The target is a DUF3887 domain-containing protein from Ruficoccus.

Target sequence: MKKAFLSLLTFFVLSTAAQAADSTPETVFIDKIWKAVESRKAESFMPLYYQGLPKELEPTFKELWNNLLTHGINSVAIKPVTEEEAKSEPASATIKDTTYVRNPAPSATLILTFKSDSASQGRFPISLVDGKYYLSSWKAQ

Starting binder sequence: GIVKFKLTNKKETEDLLISISIYRDGKPLVMLSFQPLLAKEERNFDVEVAPADRPVDYIVKVRVYYDLAKGKYKEYEQTVHN

This is the structural model for those sequences.
């Protein structure tokens, strides 16, 4: 009887702590990603980009997401960008006279693992802006 | 495990926007979103992957987009022996 009472008390404490951790920028964004994954439509990822993609890039980015979704998604996680990773990645590129810049520069990586092989993953740049995560976009200059 | 490879943009003045995928045993292991590879840049990549229980070859596929808006690319690959 005494041991059973102590076990019940421990369970309540753990449950409360878990609920308190659900309201972070990371958990909010992971939920948004899951909703987009569950829609099975690449279109559902477009609103998650910071300030929107340039319209001309939407078909190419939808193809990227459609290809990813064919694998089935097993898990979603966020990993901070290391200082070395941030230094090594150029912030812009000029292709055919159009300069594209990261919008904004990434601060973390979104990692999606696949149902077919949980060791397999897709990696996408994301950034924290004013307490909210977004998929890092590109902007034509 | 870490898959190590090098990419070189030999163009004198033209930057590239690329995507990279790494395959093991015919399956995509890692898919990286778009990143730049600047004119004349030579960049080493160290990509962490789940370890294999045996010596394996990895296929690194690189899509080089020459018309990003239309999604037109050329695809290149190299084998990385581990």
């Amino acid at each position: 009887m005494k041991k059973a009472f102590l076990s019940l008390l421990t369970f309540f404490v753990l449950s409360t702590a878990a609920q308190a951790a659900d309201s972070t920028p990371e958990t909010v964004f992971i939920d948004k990603i899951w909703k987009a994954v569950e829609s099975r439509k690449a279109e559902s990822f477009m609103p998650l980009y910071y300030q929107g993609l340039p319209k001309e890039l939407e078909p190419t980015f939808k193809e990227l997401w459609n290809n990813l979704l064919t694998h089935g998604i097993n898990s979603v996680a966020i990993k901070p960008v290391t200082e070395e990773e941030a230094k090594s990645e150029p912030a812009s590129a000029t292709i055919k006279d159009t300069t594209y810049v990261r919008n904004p520069a990434p601060s973390a990586t979104l990692i999606l693992t696949f149902k077919s092989d949980s060791a397999s993953q897709g990696r996408f740049p994301i950034s924290l802006v004013d307490g909210k995560y977004y998929l890092s976009s590109w902007k034509a200059q | 495990g870490i898959v190590k490879f090098k990419l070189t943009n030999k163009k004198e003045t033209e930057d590239l926007l690329i995507s990279i995928s790494i395959y093991r045993d015919g399956k995509p292991l890692v898919m990286l979103s778009f990143q730049p590879l600047l004119a004349k840049e030579e960049r080493n990549f160290d990509v962490e992957v789940a370890p294999a229980d045996r010596p394996v070859d990895y296929i690194v596929k690189v899509r080089v987009y020459y018309d990003l808006a239309k999604g037109k690319y050329k695809e290149y690959e190299q084998t990385v022996h581990n």

All structures and binding outcomes described here were predicted by computer, and none was measured at the bench.

The first candidate, p.Val30Gln, ranked lower than the starting design, which remained the template. Val30, in the binder's third strand, had rested against the target's Arg123, and with glutamine no reliable binding pose emerged. Valine favors strands and can lie along the nonpolar stem of an arginine, so a flexible, polar replacement may have given up both advantages.

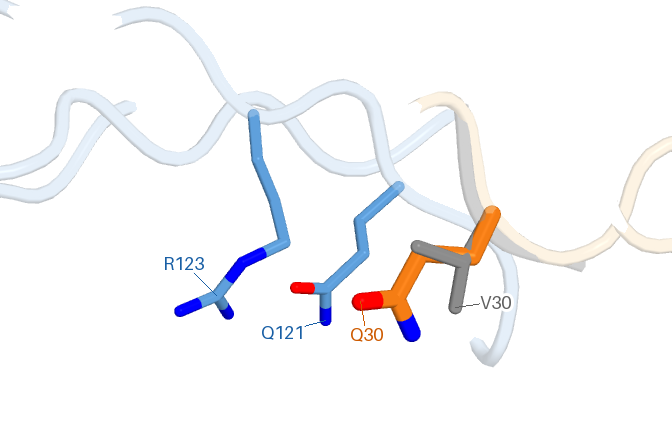
The p.Val30Gln change near Gln121 and Arg123, with the old side chain in gray, the new one in orange and target residues in blue. Only one of the repeated predictions is pictured each time, with dashes for its possible hydrogen bonds; a bond that most other predictions lack is treated as absent in the text.

With p.Asp15Ile, the binder ranked far lower. Asp15, in a loop, had touched the target's Ala93 and hydrogen-bonded to the backbone of Thr94. An isoleucine side chain cannot make that bond, which may explain why this candidate could not be placed on the target with confidence.

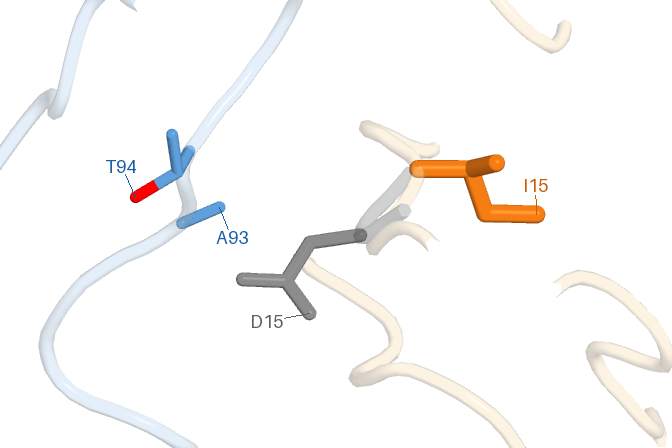
The p.Asp15Ile change beside target Ala93 and Thr94, with the variant overlaid on the earlier design's pose.

The pair p.Asp15Asn + p.Glu48Arg also ranked far lower, and its pose was uncertain. Asparagine kept the shape of Asp15 but removed its charge next to the target's Thr94. In the fifth strand, Glu48 had formed a backbone hydrogen bond with the target's Arg123, and the change put a positive charge near that arginine. Either could have hurt, and their effects could not be separated.

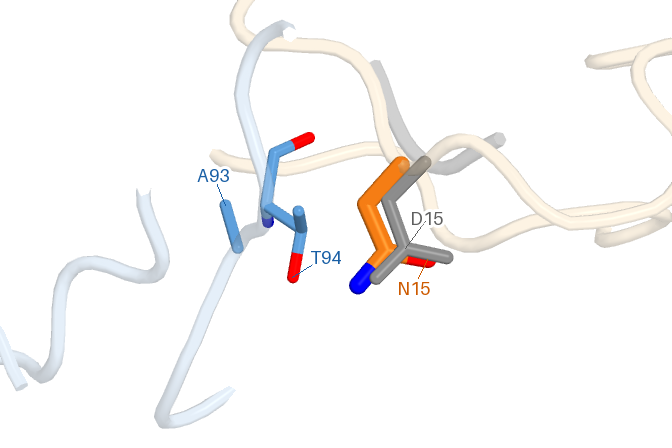
The p.Asp15Asn change near target Ala93 and Thr94.

Changing two neighbors in the third strand, p.Lys27Glu + p.Pro28Arg, gave a candidate that ranked far below the template. Lys27 had only grazed the target's Asp117, while Pro28 had lain against His71 and made a backbone hydrogen bond with Ser120. No dependable pose remained. Glutamate may have repelled Asp117, or a long, charged arginine may have fitted poorly where the proline had been.

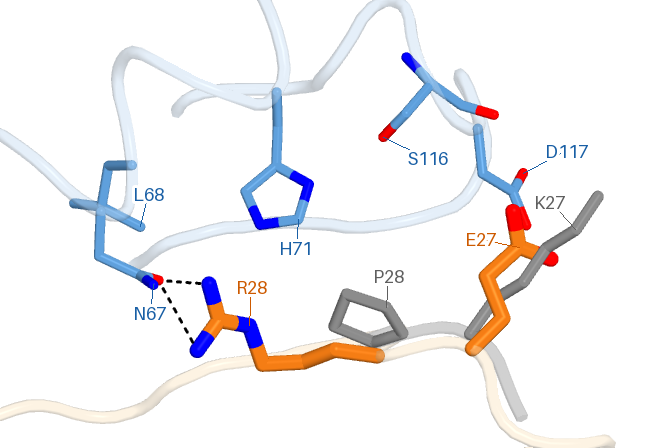
The p.Lys27Glu + p.Pro28Arg changes near target Asn67, Leu68, His71, Ser116 and Asp117.

Next, p.Phe34Tyr ranked lower. From a binder loop, Phe34 had packed against Thr60, Phe61 and Leu64 on a target helix, with a backbone hydrogen bond to Arg102. Tyrosine kept only the Phe61 contact. Its one addition is a hydroxyl group, which this largely nonpolar patch probably accommodated poorly.

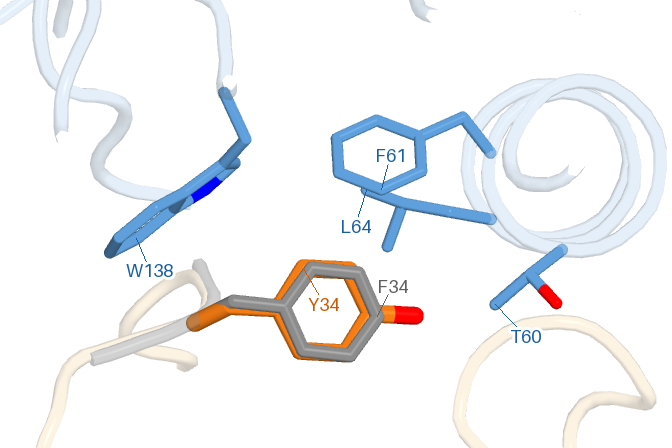
The p.Phe34Tyr change among target Thr60, Phe61, Leu64 and Trp138.

The ranking hardly moved with p.Val47Ile, so the template stayed as it was. Both side chains at this fifth-strand position merely brushed the target's Arg123, leaving the extra carbon little to do. Contacts shifted elsewhere, with binder Ser33 trading Arg123 and Phe124 for Leu64, but brought no net gain.

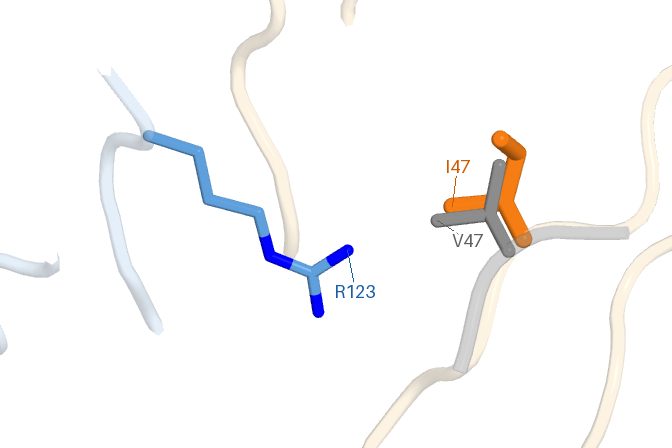
The p.Val47Ile change near target Arg123.

The p.Leu38Glu candidate ranked lower. Leu38, in a loop, had leaned on the target's Pro90, and the glutamate version had no convincing pose. A proline ring offers a nonpolar surface and nothing to balance a negative charge, so leucine was likely the more suitable partner.

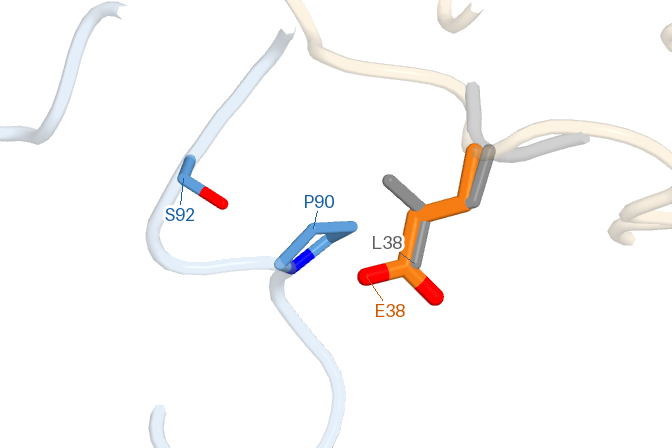
The p.Leu38Glu change near target Pro90 and Ser92.

With p.Pro28Leu, the design ranked higher and became the new template. Leucine kept the third strand's contact with the target's His71 and also reached Phe114, although the backbone bond to Ser120 disappeared. Binder Arg24 gained a salt bridge with Asp117, while binder Met31 left Phe114 and two contacts with Arg123 were lost. A longer hydrophobic side chain plausibly filled the space by the two target rings better than proline had.

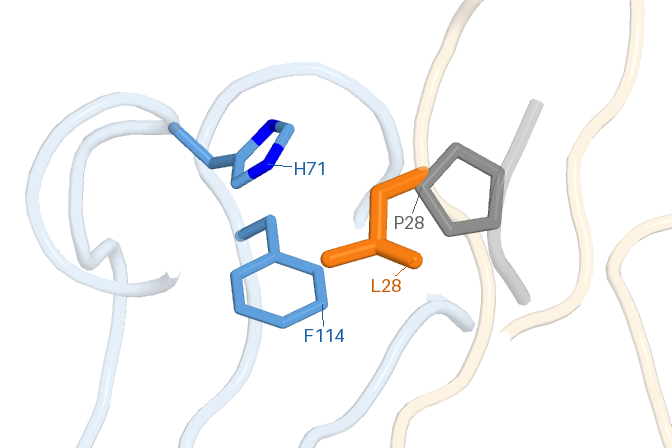
The p.Pro28Leu change beside target His71 and Phe114.

Built on that template, p.Leu68Pro ranked higher and was carried forward. The binder's loop residue Leu68 had touched the target's Leu57 and Tyr100. Proline touched Leu57 and Ile95 instead and preserved the backbone hydrogen bond to Thr60. Farther away, binder Leu28 picked up the bond to Ser120 and Val30 returned to Arg123, though Glu14 and Asp15 each lost a hydrogen bond. Proline restricts the backbone, so it may have held this loop in a shape that suited the target.

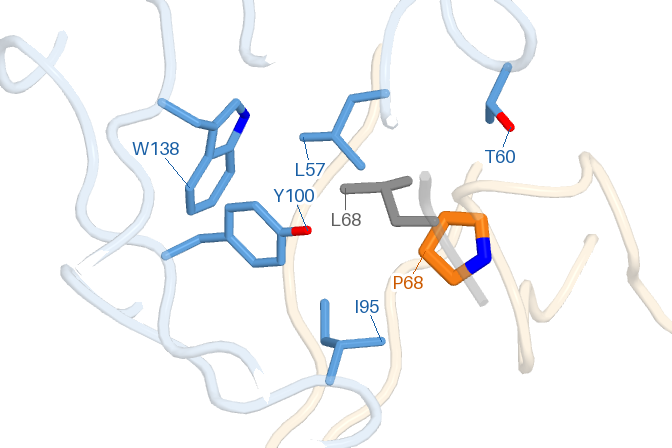
The p.Leu68Pro change with target Leu57, Thr60, Ile95, Tyr100 and Trp138.

The double change p.Phe34Pro + p.Pro36Phe ranked higher too, and both changes entered the template. Despite its smaller size, Pro34 still met the target's Thr60, Phe61 and Leu64. In the fourth strand, Pro36 had contacted Pro90, Ala93 and Trp138, whereas Phe36 gave up Pro90 and added Ile95 and Tyr100. Binder Ala69 also gained a backbone bond with Glu56. An aromatic ring seems well matched to the hydrophobic cluster around Trp138, but neither change was tested alone, so the credit belongs to the pair.

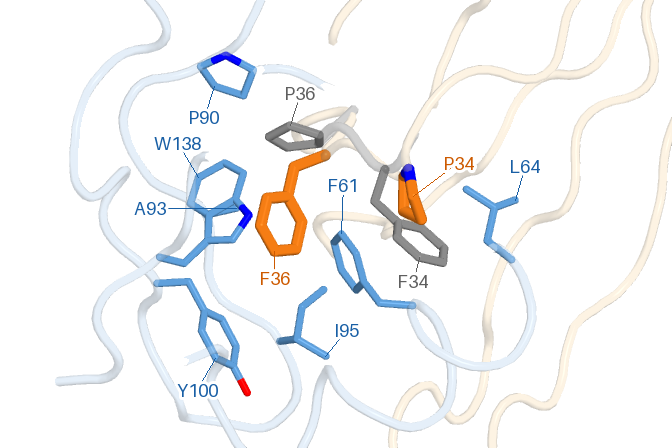
The p.Phe34Pro + p.Pro36Phe changes among target Phe61, Leu64, Pro90, Ala93, Ile95, Tyr100 and Trp138.

Enlarging a sixth-strand ring with p.Tyr65Trp left the ranking about level, and the change was not kept. Tyrosine had touched the target's Thr60, while tryptophan spread onto Glu63 and Leu64 as well. Binder Ser19 also reached Leu64. There was apparently room for the larger ring, but the added contacts did not improve predicted binding.

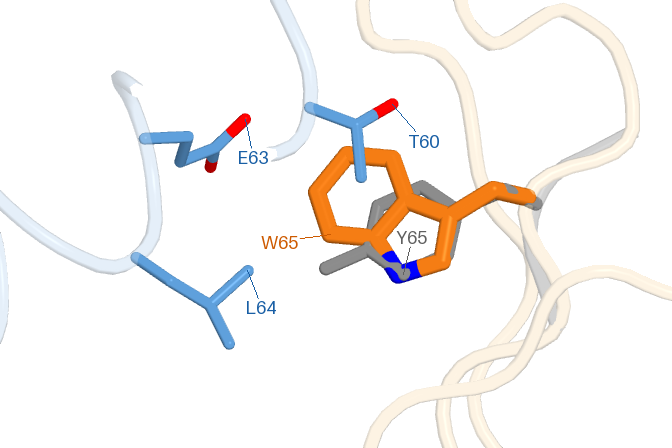
The p.Tyr65Trp change against target Thr60, Glu63 and Leu64.

The combination p.Ala69Pro + p.Gly71Tyr ranked about the same as the template and was set aside. In the binder's loop, Pro69 still touched the target's Glu56 but lost alanine's backbone hydrogen bond to it, consistent with proline having no amide hydrogen. Tyr71, in the seventh strand, packed against Thr60 and Glu63, which glycine had scarcely reached. Binder Leu17 and Pro34 lost Thr60, and binder Arg63 lost its salt bridge to target Glu63. The gains and losses may have canceled.

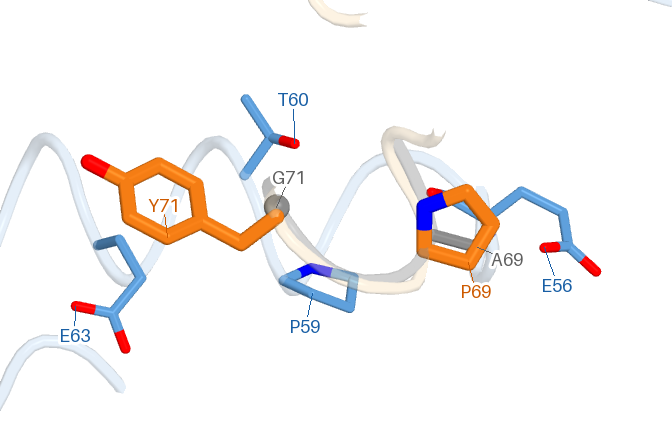
The p.Ala69Pro + p.Gly71Tyr changes near target Glu56, Pro59, Thr60 and Glu63.

The candidate carrying p.Leu17Asp + p.Met31Pro ranked lower. In the second strand, Leu17 had touched the target's Thr60, while aspartate lay against the nonpolar Ile95. Met31 had packed against the target's Leu64, Asn67 and Leu68 and paired its backbone with Gln121 and Arg123. Proline kept the two leucines but lost Asn67 and both hydrogen bonds, and binder Leu29 also lost its bond to Gln121. New bonds formed elsewhere, including two to His71. Disrupted strand pairing was a likely cause, although the aspartate could also have contributed.

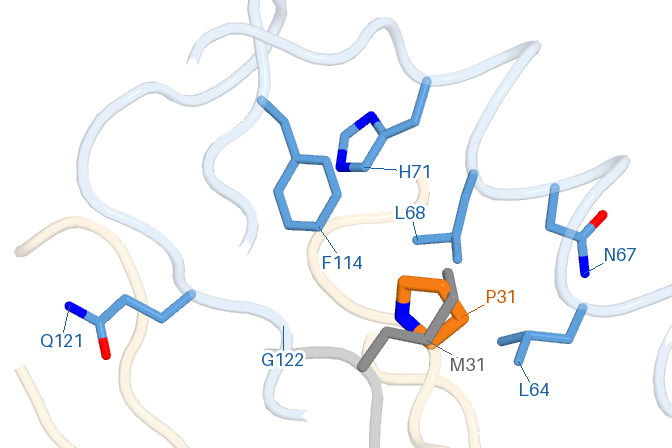
The p.Met31Pro change near target Leu64, Asn67, Leu68, His71, Phe114, Gln121 and Gly122.

At position 34, now a proline, p.Pro34Tyr ranked lower. Tyrosine retained the contacts with the target's Thr60, Phe61 and Leu64 and even added a hydrogen bond to the Thr60 backbone, so the contacts alone did not explain the drop. Tyrosine had now trailed both phenylalanine and proline here, suggesting that the site preferred a wholly nonpolar side chain.

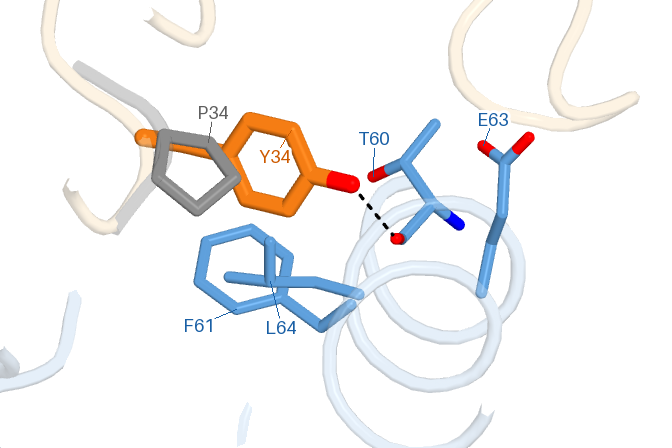
The p.Pro34Tyr change beside target Thr60, Phe61, Glu63 and Leu64.

Adding a charge with p.Gln35Glu made little difference to the ranking, and the template was unchanged. Glutamine and glutamate at this fourth-strand position both only skimmed the target's Glu89. The two acids were presumably too loosely associated for repulsion to matter much.

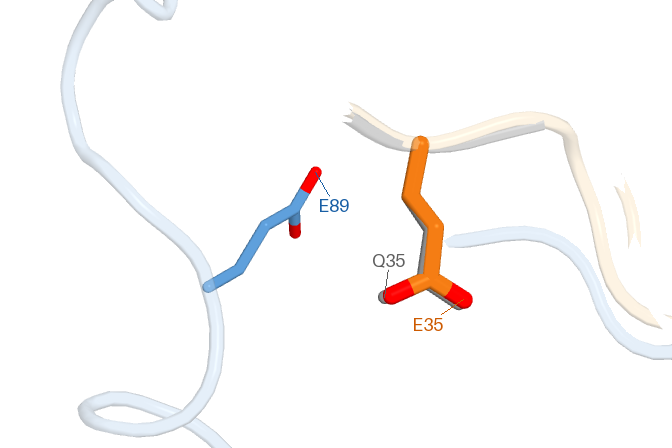
The p.Gln35Glu change near target Glu89.

The p.Leu16Ser + p.Tyr65Phe candidate ranked roughly even with the template and was not adopted. Position 16, in the second strand, made only glancing contact with the target's Ile95 as either leucine or serine. Phe65 lay against Thr60 just as tyrosine had, suggesting that the ring supplied this contact without needing the hydroxyl.

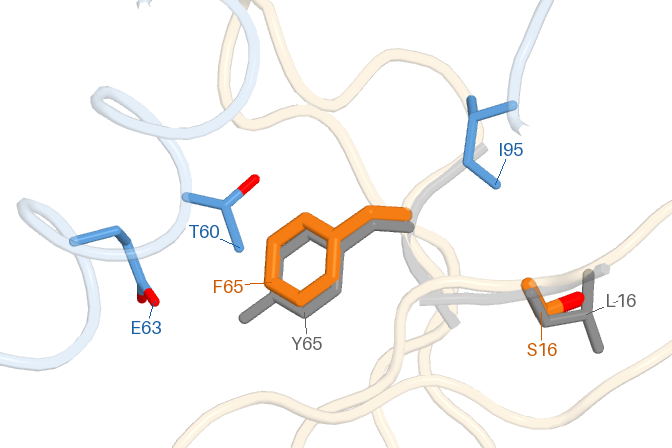
The p.Leu16Ser + p.Tyr65Phe changes near target Thr60, Glu63 and Ile95.

Exchanging one positive side chain for another, p.Lys70Arg left the ranking essentially unchanged and was not retained. Both versions of this loop residue sat at the fringe of the target's Pro59, which offered no charged partner for either.

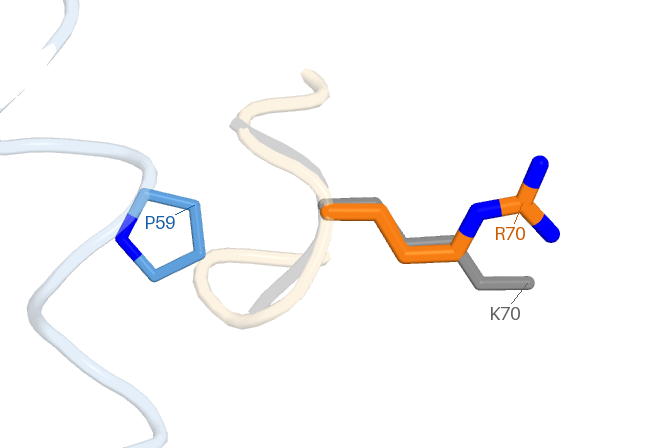
The p.Lys70Arg change near target Pro59.

The p.Lys27His change likewise ranked on a par with the template, which stayed in place. Lysine's faint contact with the target's Asp117 gave way to no consistent contact at all. A positive charge at this third-strand position therefore seemed dispensable.

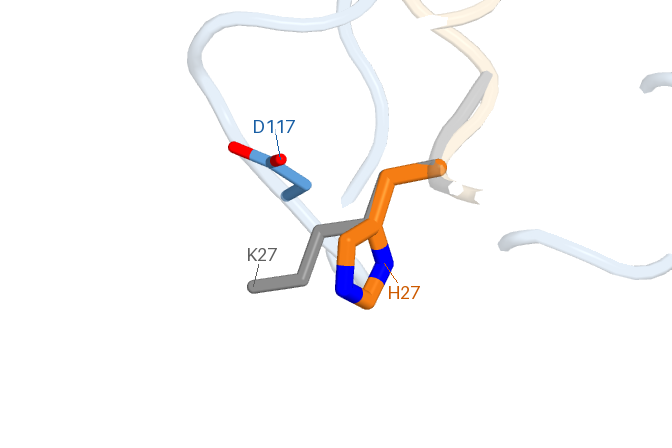
The p.Lys27His change near target Asp117.

With p.Arg63Leu, the binder ranked much as before, and the change was not kept. Arg63, in the binder's sixth strand, had formed a salt bridge with the target's Glu63, while leucine made no lasting contact. Salt bridges exposed to water often contribute little, which may have been the case here.

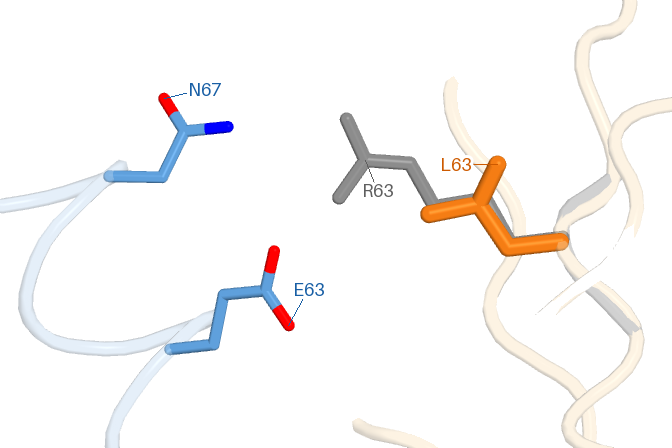
The p.Arg63Leu change near target Glu63 and Asn67.

The best design overall carried p.Pro28Leu + p.Phe34Pro + p.Pro36Phe + p.Leu68Pro. It ranked far higher than the starting design, and its interface was predicted with confidence.

Final binder sequence: GIVKFKLTNKKETEDLLISISIYRDGKLLVMLSPQFLLAKEERNFDVEVAPADRPVDYIVKVRVYYDPAKGKYKEYEQTVHN

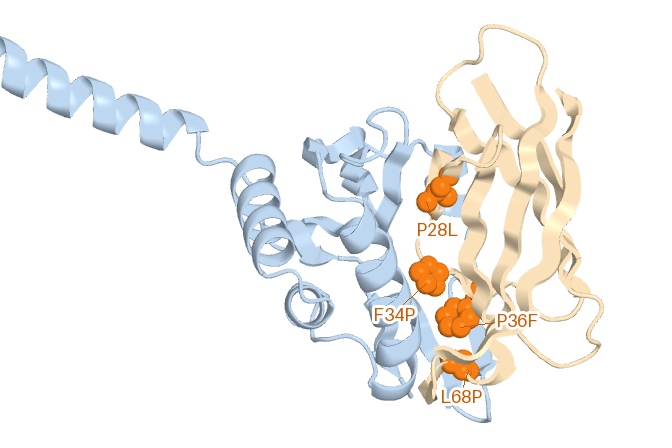
The final complex, with the target in pale blue, the binder in pale orange and side chains that differ from the start as orange spheres.

Taken together, the predictions favored a binder that paired its backbone with the target's strand at Gln121 and Arg123, through binder Leu29, Met31 and Ser33, and set nonpolar side chains around that pairing. They favored leucine at 28 against the target's His71 and Phe114, valine at 30 against Arg123, and leucine at 38 against Pro90. Proline at 34 and phenylalanine at 36 were favored as a pair, the first facing Thr60, Phe61 and Leu64 and the second Ala93, Ile95, Tyr100 and Trp138. Proline also suited the loop at 68, while position 15 did best with an aspartate bonded to the backbone of Thr94.

The predictions argued against isoleucine at 15, glutamine at 30, tyrosine at 34 and glutamate at 38. Asparagine at 15 with arginine at 48, glutamate at 27 with arginine at 28, and aspartate at 17 with proline at 31 were disfavored only as tested pairs. Position 65 accepted all three aromatic side chains tried, and positions 16, 27, 35, 47, 63 and 70 each tolerated a substitution with little effect. Added contacts alone did not reliably raise the ranking, and the modelled gains came from rearranging nonpolar side chains and prolines against the target's hydrophobic patches.